The site considered here poses a problem of mixed charge. Acidic and basic side chains crowd together across a helix, a strand and nearby loops, with a few hydrophobic groups between them, so a residue that attracts one neighbor can easily repel the next. The target is GDP-mannose pyrophosphatase from a Myxococcales bacterium, possibly just one domain of it, and the binder is a nanobody. Nothing was tested at the bench: all structures and binding effects are a model's predictions.

Target sequence: MDEPIQGRRSTQSDPPHGLPHEVLWTERRFAVHRVQLPLRGGQREPRALLVHPGAVVMLALLDEERVVLIRNHRWTVDRVLLELPAGTCEPDEPPIEGAARELMEETGYRADRIEALPGFWAAPGTSTEWMHVFEATELSWVGQALEADERIEPVILNQSQIRQALQSGEIADAKSIAVLSRWLIGRESTPL

Starting nanobody: QVQLQESGGGLVQPGGSLRLSCAASGSIKELRWMGWYRQDPGKGRELVALIGISGRKYYAGSVKGRFTISRDNAKNTVYLEMSSLKPEDTAVYYCNALLIISVNVARWFWGQGTQVTVSS

Co-folded model of the target and the binder:
Amino acid sequence: MDEPIQGRRSTQSDPPHGLPHEVLWTERRFAVHRVQLPLRGGQREPRALLVHPGAVVMLALLDEERVVLIRNHRWTVDRVLLELPAGTCEPDEPPIEGAARELMEETGYRADRIEALPGFWAAPGTSTEWMHVFEATELSWVGQALEADERIEPVILNQSQIRQALQSGEIADAKSIAVLSRWLIGRESTPL
Amino acid sequence: QVQLQESGGGLVQPGGSLRLSCAASGSIKELRWMGWYRQDPGKGRELVALIGISGRKYYAGSVKGRFTISRDNAKNTVYLEMSSLKPEDTAVYYCNALLIISVNVARWFWGQGTQVTVSS
Repeated sequence: MDEPIQGRRSTQSDPPHGLPHEVLWTERRFAVHRVQLPLRGGQREPRALLVHPGAVVMLALLDEERVVLIRNHRWTVDRVLLELPAGTCEPDEPPIEGAARELMEETGYRADRIEALPGFWAAPGTSTEWMHVFEATELSWVGQALEADERIEPVILNQSQIRQALQSGEIADAKSIAVLSRWLIGRESTPL
Repeated sequence: QVQLQESGGGLVQPGGSLRLSCAASGSIKELRWMGWYRQDPGKGRELVALIGISGRKYYAGSVKGRFTISRDNAKNTVYLEMSSLKPEDTAVYYCNALLIISVNVARWFWGQGTQVTVSS
């Protein structure tokens, strides 16, 4: 649990690759680098890379059966997706603190207990984004605090509904598929 | 153990002001968020205000413009300046704080609550 979770952050200005690069573009949430990738034979070829500060994703459990998800309008694909609550890591904010904050803001639930789970790379072929995963329990309703550009509605699903939504493709968000599938696998070896 | 001690509650007339304080003590390294919730009898707790260690603030809509949250990081103390108080502000006010126990675990801790009563 320790090593895969800790030390897997990168920042927009401190990419993990260590290669010669040019910063092409910087936004609030990420930067685009042109990286000089060494090829076999000693030549270098430019590649675009999205350098991302990382993100948090929260498995928020109301109880042993019910999970808090969100219906989130993703402008990038113009779809309402069924997702776990998640957010981009902020500078000088430990990921576990970001998890607590983002969960409250997006779902209206505050978790009195938050524990790290194993993380994963979101899309390592094009991005440095690391997904920090947290289990959030002891939830209470405190109300949402959405940003002006967010269209997010919380929804509560039980294990059977989640299994069905994964099988049908209703859940089509990669981080949500990964975390929920891990959760279900763990439950099959531990009776309710 | 972390302990939160509220003070400053009491009886006040409509339109009056109060200042709540909450000091944290015990085995603490750093409180990342501190804040105030309130609770009417028979209802759940509702957010009043939160303040992060960096100074980022959140207010419930019902108190925005009337209440001001601040903190003294050296004293691990959070304050709530309440002005233009209304009878609907009557509640038990609870201090809370987010403690990062380790890189893998965080918890919110709650105080015991302090009564604020707004009536003529």

Residues are numbered sequentially along each chain, without an antibody numbering scheme. At the start, the binder's CDR1 and CDR2 face the helix, while CDR3 pairs its backbone with the strand. Each mutant is compared with the parent, the best design so far.

## Mutant 1: positions 33 and 96

The mutations are W to T at position 33 in CDR1 and N to D at position 96 in CDR3. W33 hydrogen-bonds to target E97 and lies against target R101, while N96 only grazes target R110.

Predicted affinity increases, and this mutant becomes the parent. T33 bonds to target E97 through both side chain and backbone, and D96 forms a salt bridge with target R110. The new charge pair is a plausible cause, though either mutation could contribute.

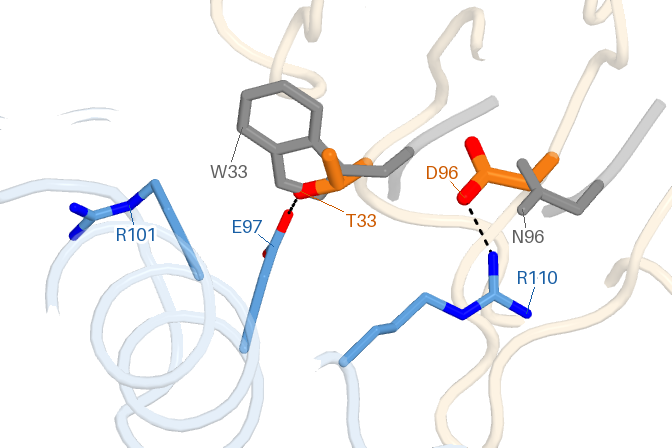
W to T at position 33 and N to D at position 96 near target E97, R101 and R110, with old side chains gray, new ones orange and target residues blue. In every panel, a dashed line is a polar contact in that particular model; the description keeps to bonds found in a majority of the models.

## Mutant 2: positions 105 and 108

CDR3 takes V to Y at position 105 and W to A at position 108. V105 rests on target R113 and E115. W108 covers target A100, R110 and D112, and pairs its backbone with the last of these.

The mutant is superior by the score, so both mutations are kept. Y105 preserves the packing and adds a hydrogen bond to target R113, while A108 retains only the backbone bond. The large indole therefore seems dispensable.

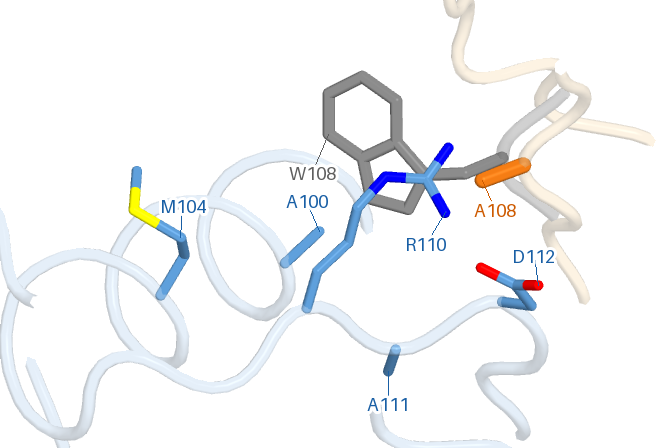
W to A at position 108, with target A100, M104, R110 and D112.

## Mutant 3: positions 96 and 108

Two starting residues return: D to N at position 96 and A to W at position 108. D96 holds the salt bridge to target R110, and A108 the backbone bond to target D112.

Predicted affinity decreases sharply, and the parent stays. The model cannot place this binder reliably, so there are no contacts to interpret. Losing the salt bridge may matter, but the two reversions cannot be separated.

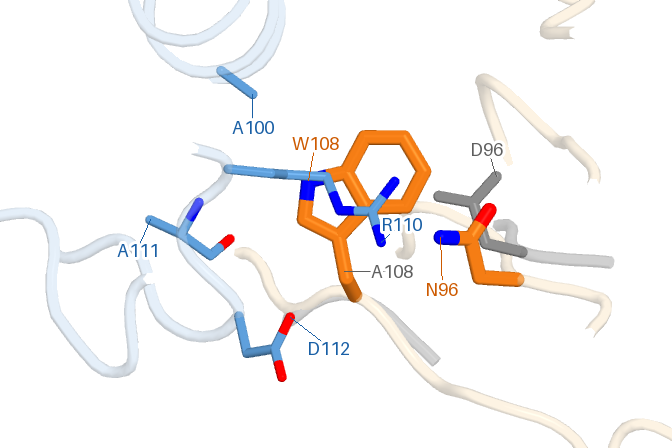
A to W at position 108 and D to N at position 96, with target A100, R110 and D112.

## Mutant 4: positions 102 and 105

This mutant carries S to I at position 102 and Y to D at position 105. S102 brushes target I96, and Y105 spans target R113 and E115.

It is expected to be a much weaker binder and is dropped. I102 finds no lasting partner. D105 gains a salt bridge with target R113 but sits near the like charge of target E115, and binder R32 loses its bridge to target E97. Repulsion may outweigh the new attraction.

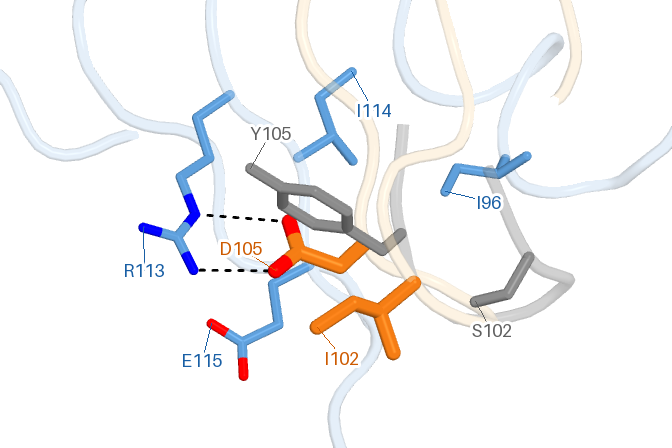
Y to D at position 105 and S to I at position 102, with target I96, R113 and E115.

## Mutant 5: positions 56 and 96

Two charges are removed by R to Q at position 56 in CDR2 and D to Q at position 96. R56 lies near the similarly charged target R101, while D96 pairs with target R110.

The mutant is far inferior by the score and is discarded. Q56 makes no stable contact, and Q96 hydrogen-bonds to target R110 and D112. Binder Y37 and W110 also stop packing against that arginine. Neutral hydrogen bonds may be a poor substitute for the salt bridge, although position 56 could share the blame.

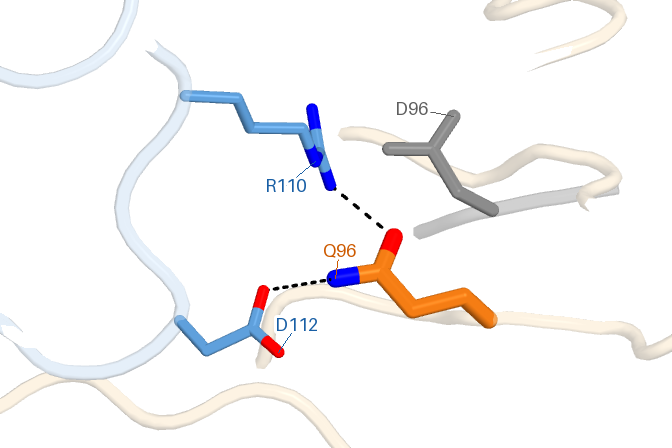
D to Q at position 96, with target R110 and D112.

## Mutant 6: positions 103 and 107

Here CDR3 has V to T at position 103 and R to K at position 107. V103 skims target Q6 and I96. R107 forms a salt bridge with target E138, close to the positive target R113.

Predicted affinity is essentially unchanged, and the parent stays. T103 remains peripheral and K107 loses the bridge, which suggests that this charge pair contributes little.

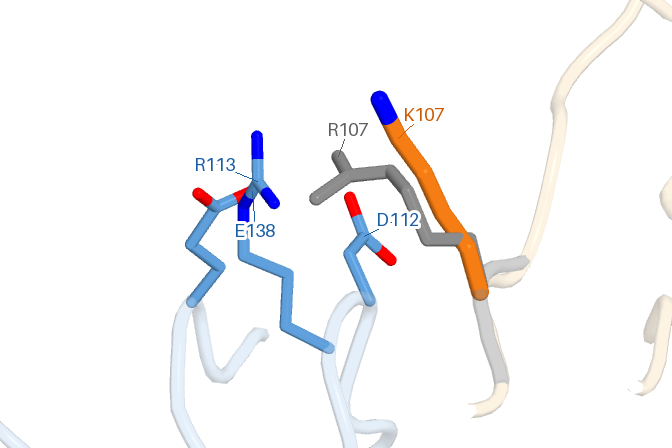
R to K at position 107, with target D112, R113 and E138.

## Mutant 7: position 103

The single mutation V to L at position 103 enlarges a side chain in faint contact with target Q6 and I96.

The mutant is level with the parent by the score and is not kept. L103 only grazes target I96, so its extra carbon probably buries little surface.

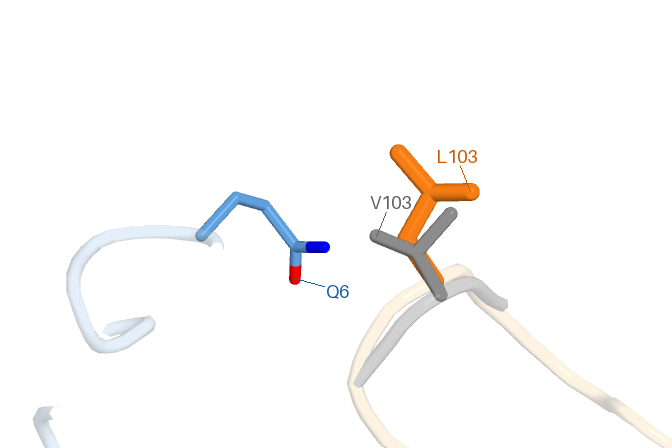
V to L at position 103, with target Q6.

## Mutant 8: positions 100 and 105

Next come I to V at position 100 and Y to L at position 105. Binder I100 sits on target P94 and I96, and Y105 contacts target R113 and E115.

This mutant is expected to bind about as well as the parent, which is retained. V100 still reaches target I96, and L105 packs against target R113 without a hydrogen bond. Smaller hydrophobic groups apparently suffice, so the tyrosine hydroxyl looks optional.

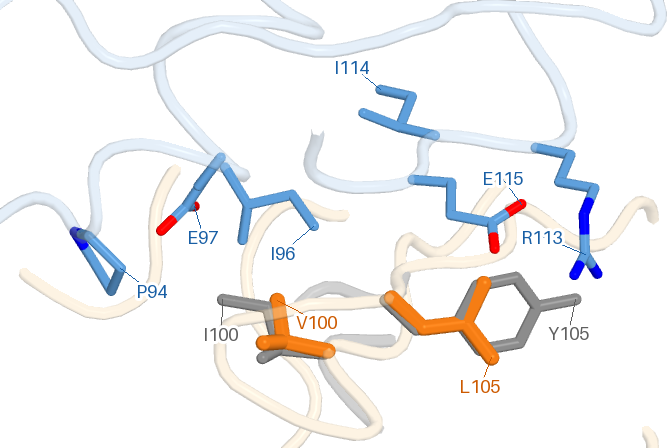
Y to L at position 105 and I to V at position 100, with target P94, I96, R113 and E115.

## Mutant 9: position 103

With V to N at position 103, an amide replaces the valine that skims target Q6 and I96.

Predicted affinity holds steady, and the parent stays. N103 makes only glancing contact with target I96 and F134. Polar and nonpolar residues fare alike here, as one would expect at the rim of an interface.

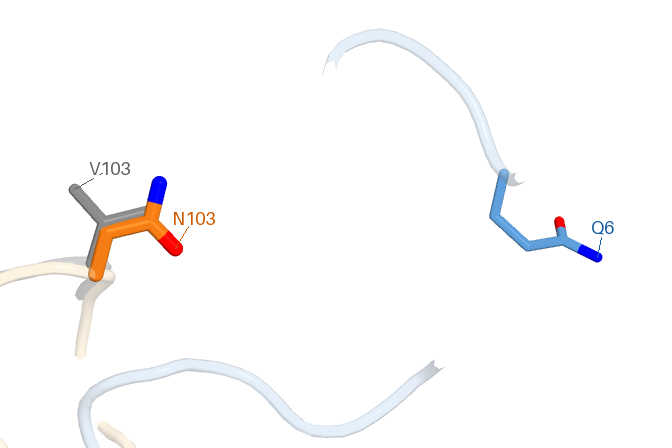
V to N at position 103, with target Q6.

## Mutant 10: position 58

CDR2 receives Y to K at position 58. In the parent, Y58 leans on target A145.

The mutant is expected to be a stronger binder and becomes the parent. K58 forms a salt bridge with target E105 and a hydrogen bond to the backbone of target A145. The gain belongs to this one mutation, probably because the long, flexible lysine brings its positive charge to both acceptors.

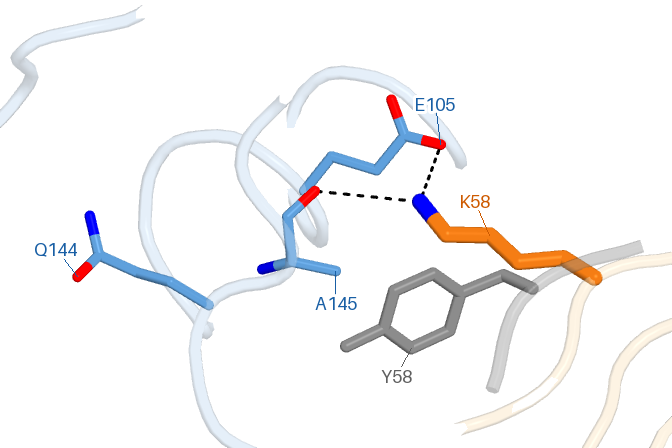
Y to K at position 58, with target E105, Q144 and A145.

## Mutant 11: positions 32 and 109

The mutations are R to K at position 32 in CDR1 and F to L at position 109 in CDR3. R32 packs against target P94 and E97, forming a salt bridge with the latter. The backbone of F109 bonds to target R110.

Predicted affinity decreases steeply, and neither is kept. K32 touches target E97 without the bridge, and L109 has no persistent contact. Lysine may lack the reach and flat shape of arginine, but either mutation could be responsible.

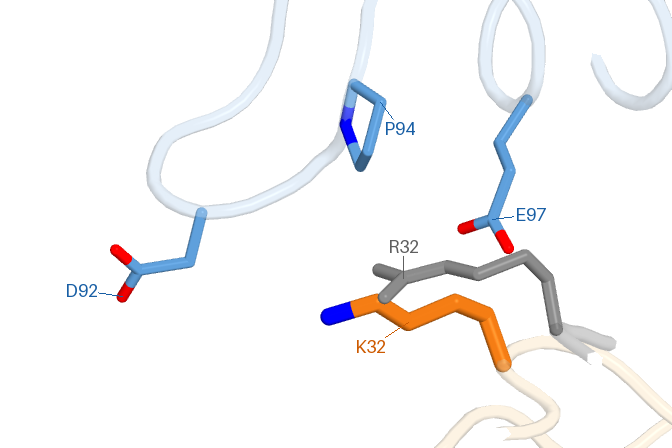
R to K at position 32, with target D92, P94 and E97.

## Mutant 12: positions 98 and 108

This mutant combines L to R at position 98 with A to S at position 108. L98 lies against target E97 and A100 on the helix, and A108 against target D112.

By the score it is greatly inferior, and it is set aside. R98 leaves target E97 and bonds to the backbone of target A111, while S108 keeps its backbone bond. A long, charged side chain may fit poorly where leucine sat, although the serine's effect is unknown.

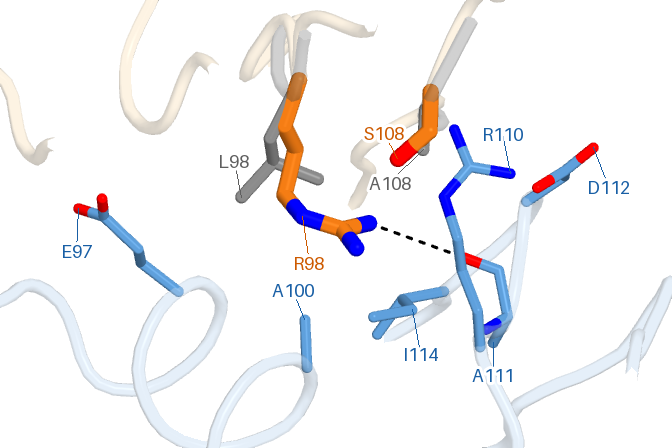
L to R at position 98 and A to S at position 108, with target E97, A100, A111 and D112.

## Mutant 13: positions 30 and 52

The changes are E to D at position 30 in CDR1 and G to S at position 52 in CDR2. Neither original residue consistently touches the target.

Predicted affinity increases, making this the new parent. D30 and S52 have no steady contacts either, so the contacts do not explain the gain. An effect on loop shape is one possibility.

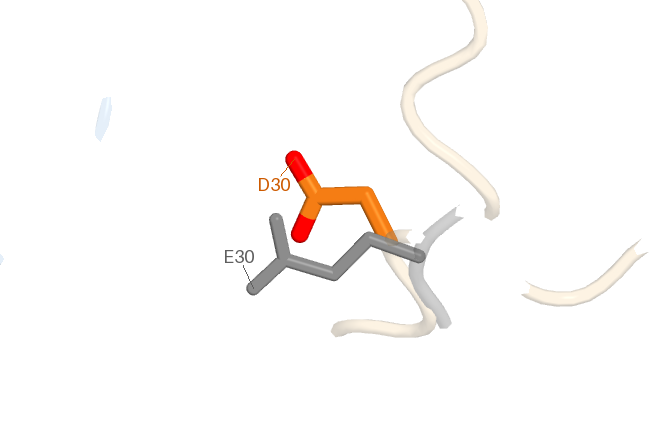
E to D at position 30, with no target residue close enough to be drawn.

## Mutant 14: positions 104 and 105

CDR3 takes N to R at position 104 and Y to R at position 105. N104 bonds to the backbones of target E3 and A116, and Y105 lies across target R113 and E115.

The score shows no clear difference, so the parent stays. R104 adds a salt bridge with target E3, while R105 packs only against target E115. Elsewhere, binder R56 and R107 lose bridges to target E93 and E138, respectively. Gains and losses may cancel.

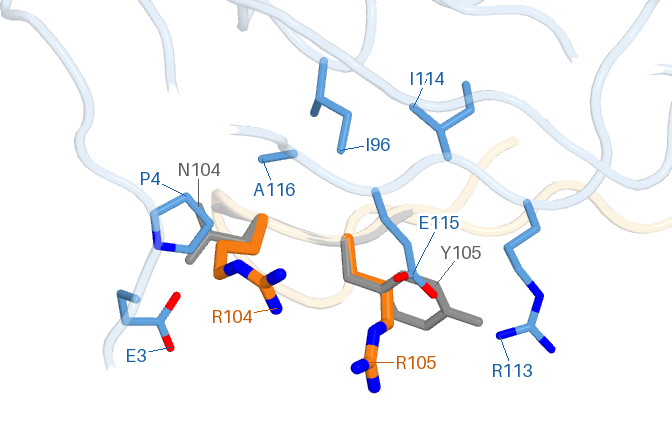
N to R at position 104 and Y to R at position 105, with target E3, R113, E115 and A116.

## Mutant 15: positions 56 and 96

This mutant pairs R to Y at position 56 with D to N at position 96. In the current parent, R56 bridges to target D92 and E93, and D96 to target R110.

It is expected to be a weaker binder and is not kept. Y56 packs against target R101 and hydrogen-bonds to target E105, while N96 makes only a hydrogen bond to target R110. Every mutant that removes D96 has lost ground, which points to its charge, though each has carried a second mutation.

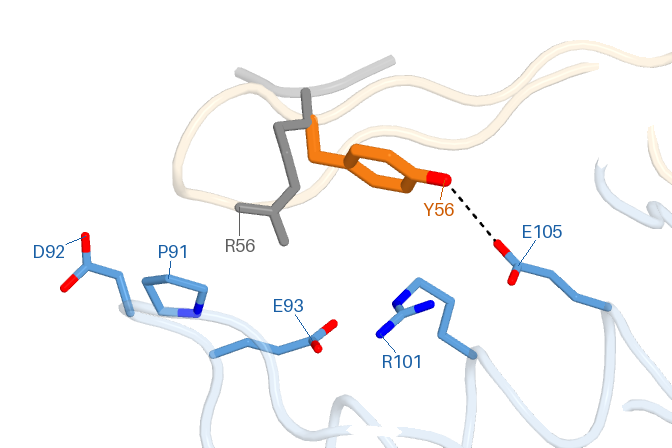
R to Y at position 56, with target D92, E93, R101 and E105.

## Mutant 16: position 98

The lone mutation L to Y at position 98 replaces the leucine resting on target E97 and A100.

Predicted affinity decreases, and the leucine stays. Y98 gives up target E97, packs against target A100 and R110, and bonds to the backbone of target A111. Binder F109 loses its backbone bond to target R110. Tyrosine and arginine shift in much the same way, suggesting that this space suits a compact hydrophobic residue.

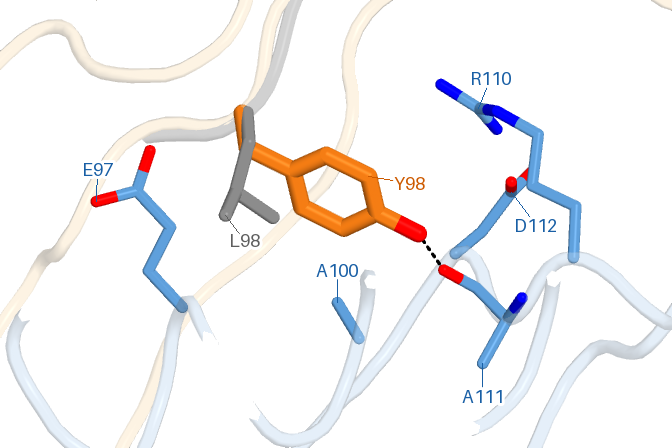
L to Y at position 98, with target E97, A100, R110 and A111.

## Mutant 17: positions 104 and 109

The mutations are N to D at position 104 and F to L at position 109. N104 bonds to the backbones of target E3 and A116, and F109 bonds through its own backbone to target R110.

The mutant is inferior by the score and is dropped. The bonds to target A116 and R110 survive, but the one to target E3 disappears. Aspartate lacks the amide's hydrogen-bond donor and brings negative charge toward an acidic loop, which may explain the loss. However, L109 also appears in mutant 11 and could contribute to both declines.

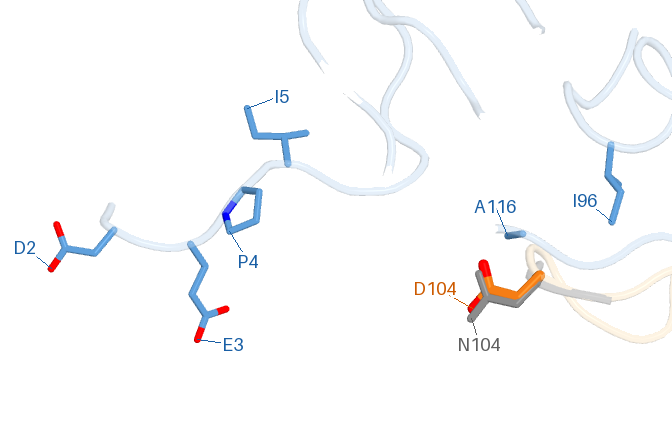
N to D at position 104, with target D2, E3, P4 and A116.

## What this target wants

The best design is mutant 13, which carries D30, T33, S52, K58, D96, Y105 and A108. It has a confidently modelled interface and is expected to be a much stronger binder than the starting nanobody.

Final nanobody: QVQLQESGGGLVQPGGSLRLSCAASGSIKDLRTMGWYRQDPGKGRELVALISISGRKKYAGSVKGRFTISRDNAKNTVYLEMSSLKPEDTAVYYCDALLIISVNYARAFWGQGTQVTVSS

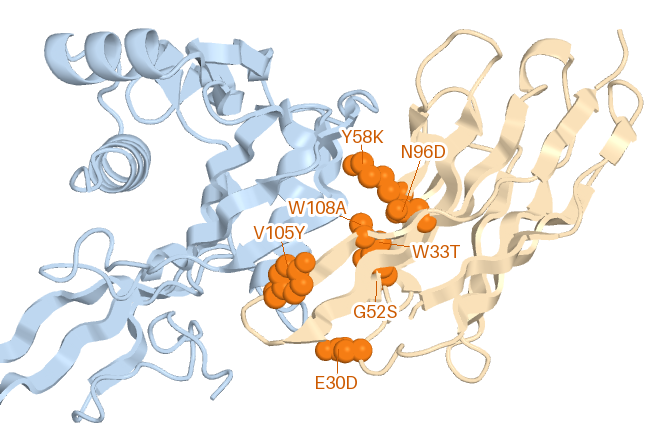
The final complex, with the target pale blue, the binder pale orange and the side chains that differ from the start as orange spheres.

The predictions favor charges matched to specific partners. Lysine at binder position 58, facing target E105, is the one gain isolated by a single mutation. Paired mutations also support aspartate at 96 against target R110, arginine at 32 against target E97 and, less clearly, arginine at 56 near target D92 and E93.

Around these charges, the favored design has a small hydrogen-bonding residue at binder position 33, a compact leucine at 98 and a modest hydrophobic group at 100. Binder residues 104, 106 and 108 pair their backbones with target A116, I114 and D112, and alanine is enough at 108. Position 103 accepts varied side chains, 105 tolerates tyrosine, leucine or arginine, and 107 can be either arginine or lysine.

The predictions argue against longer or bulkier residues at binder position 98. With less certainty, they also discourage neutralizing 96, placing acids at 104 or 105 beside the target's glutamates, and replacing R32 or F109.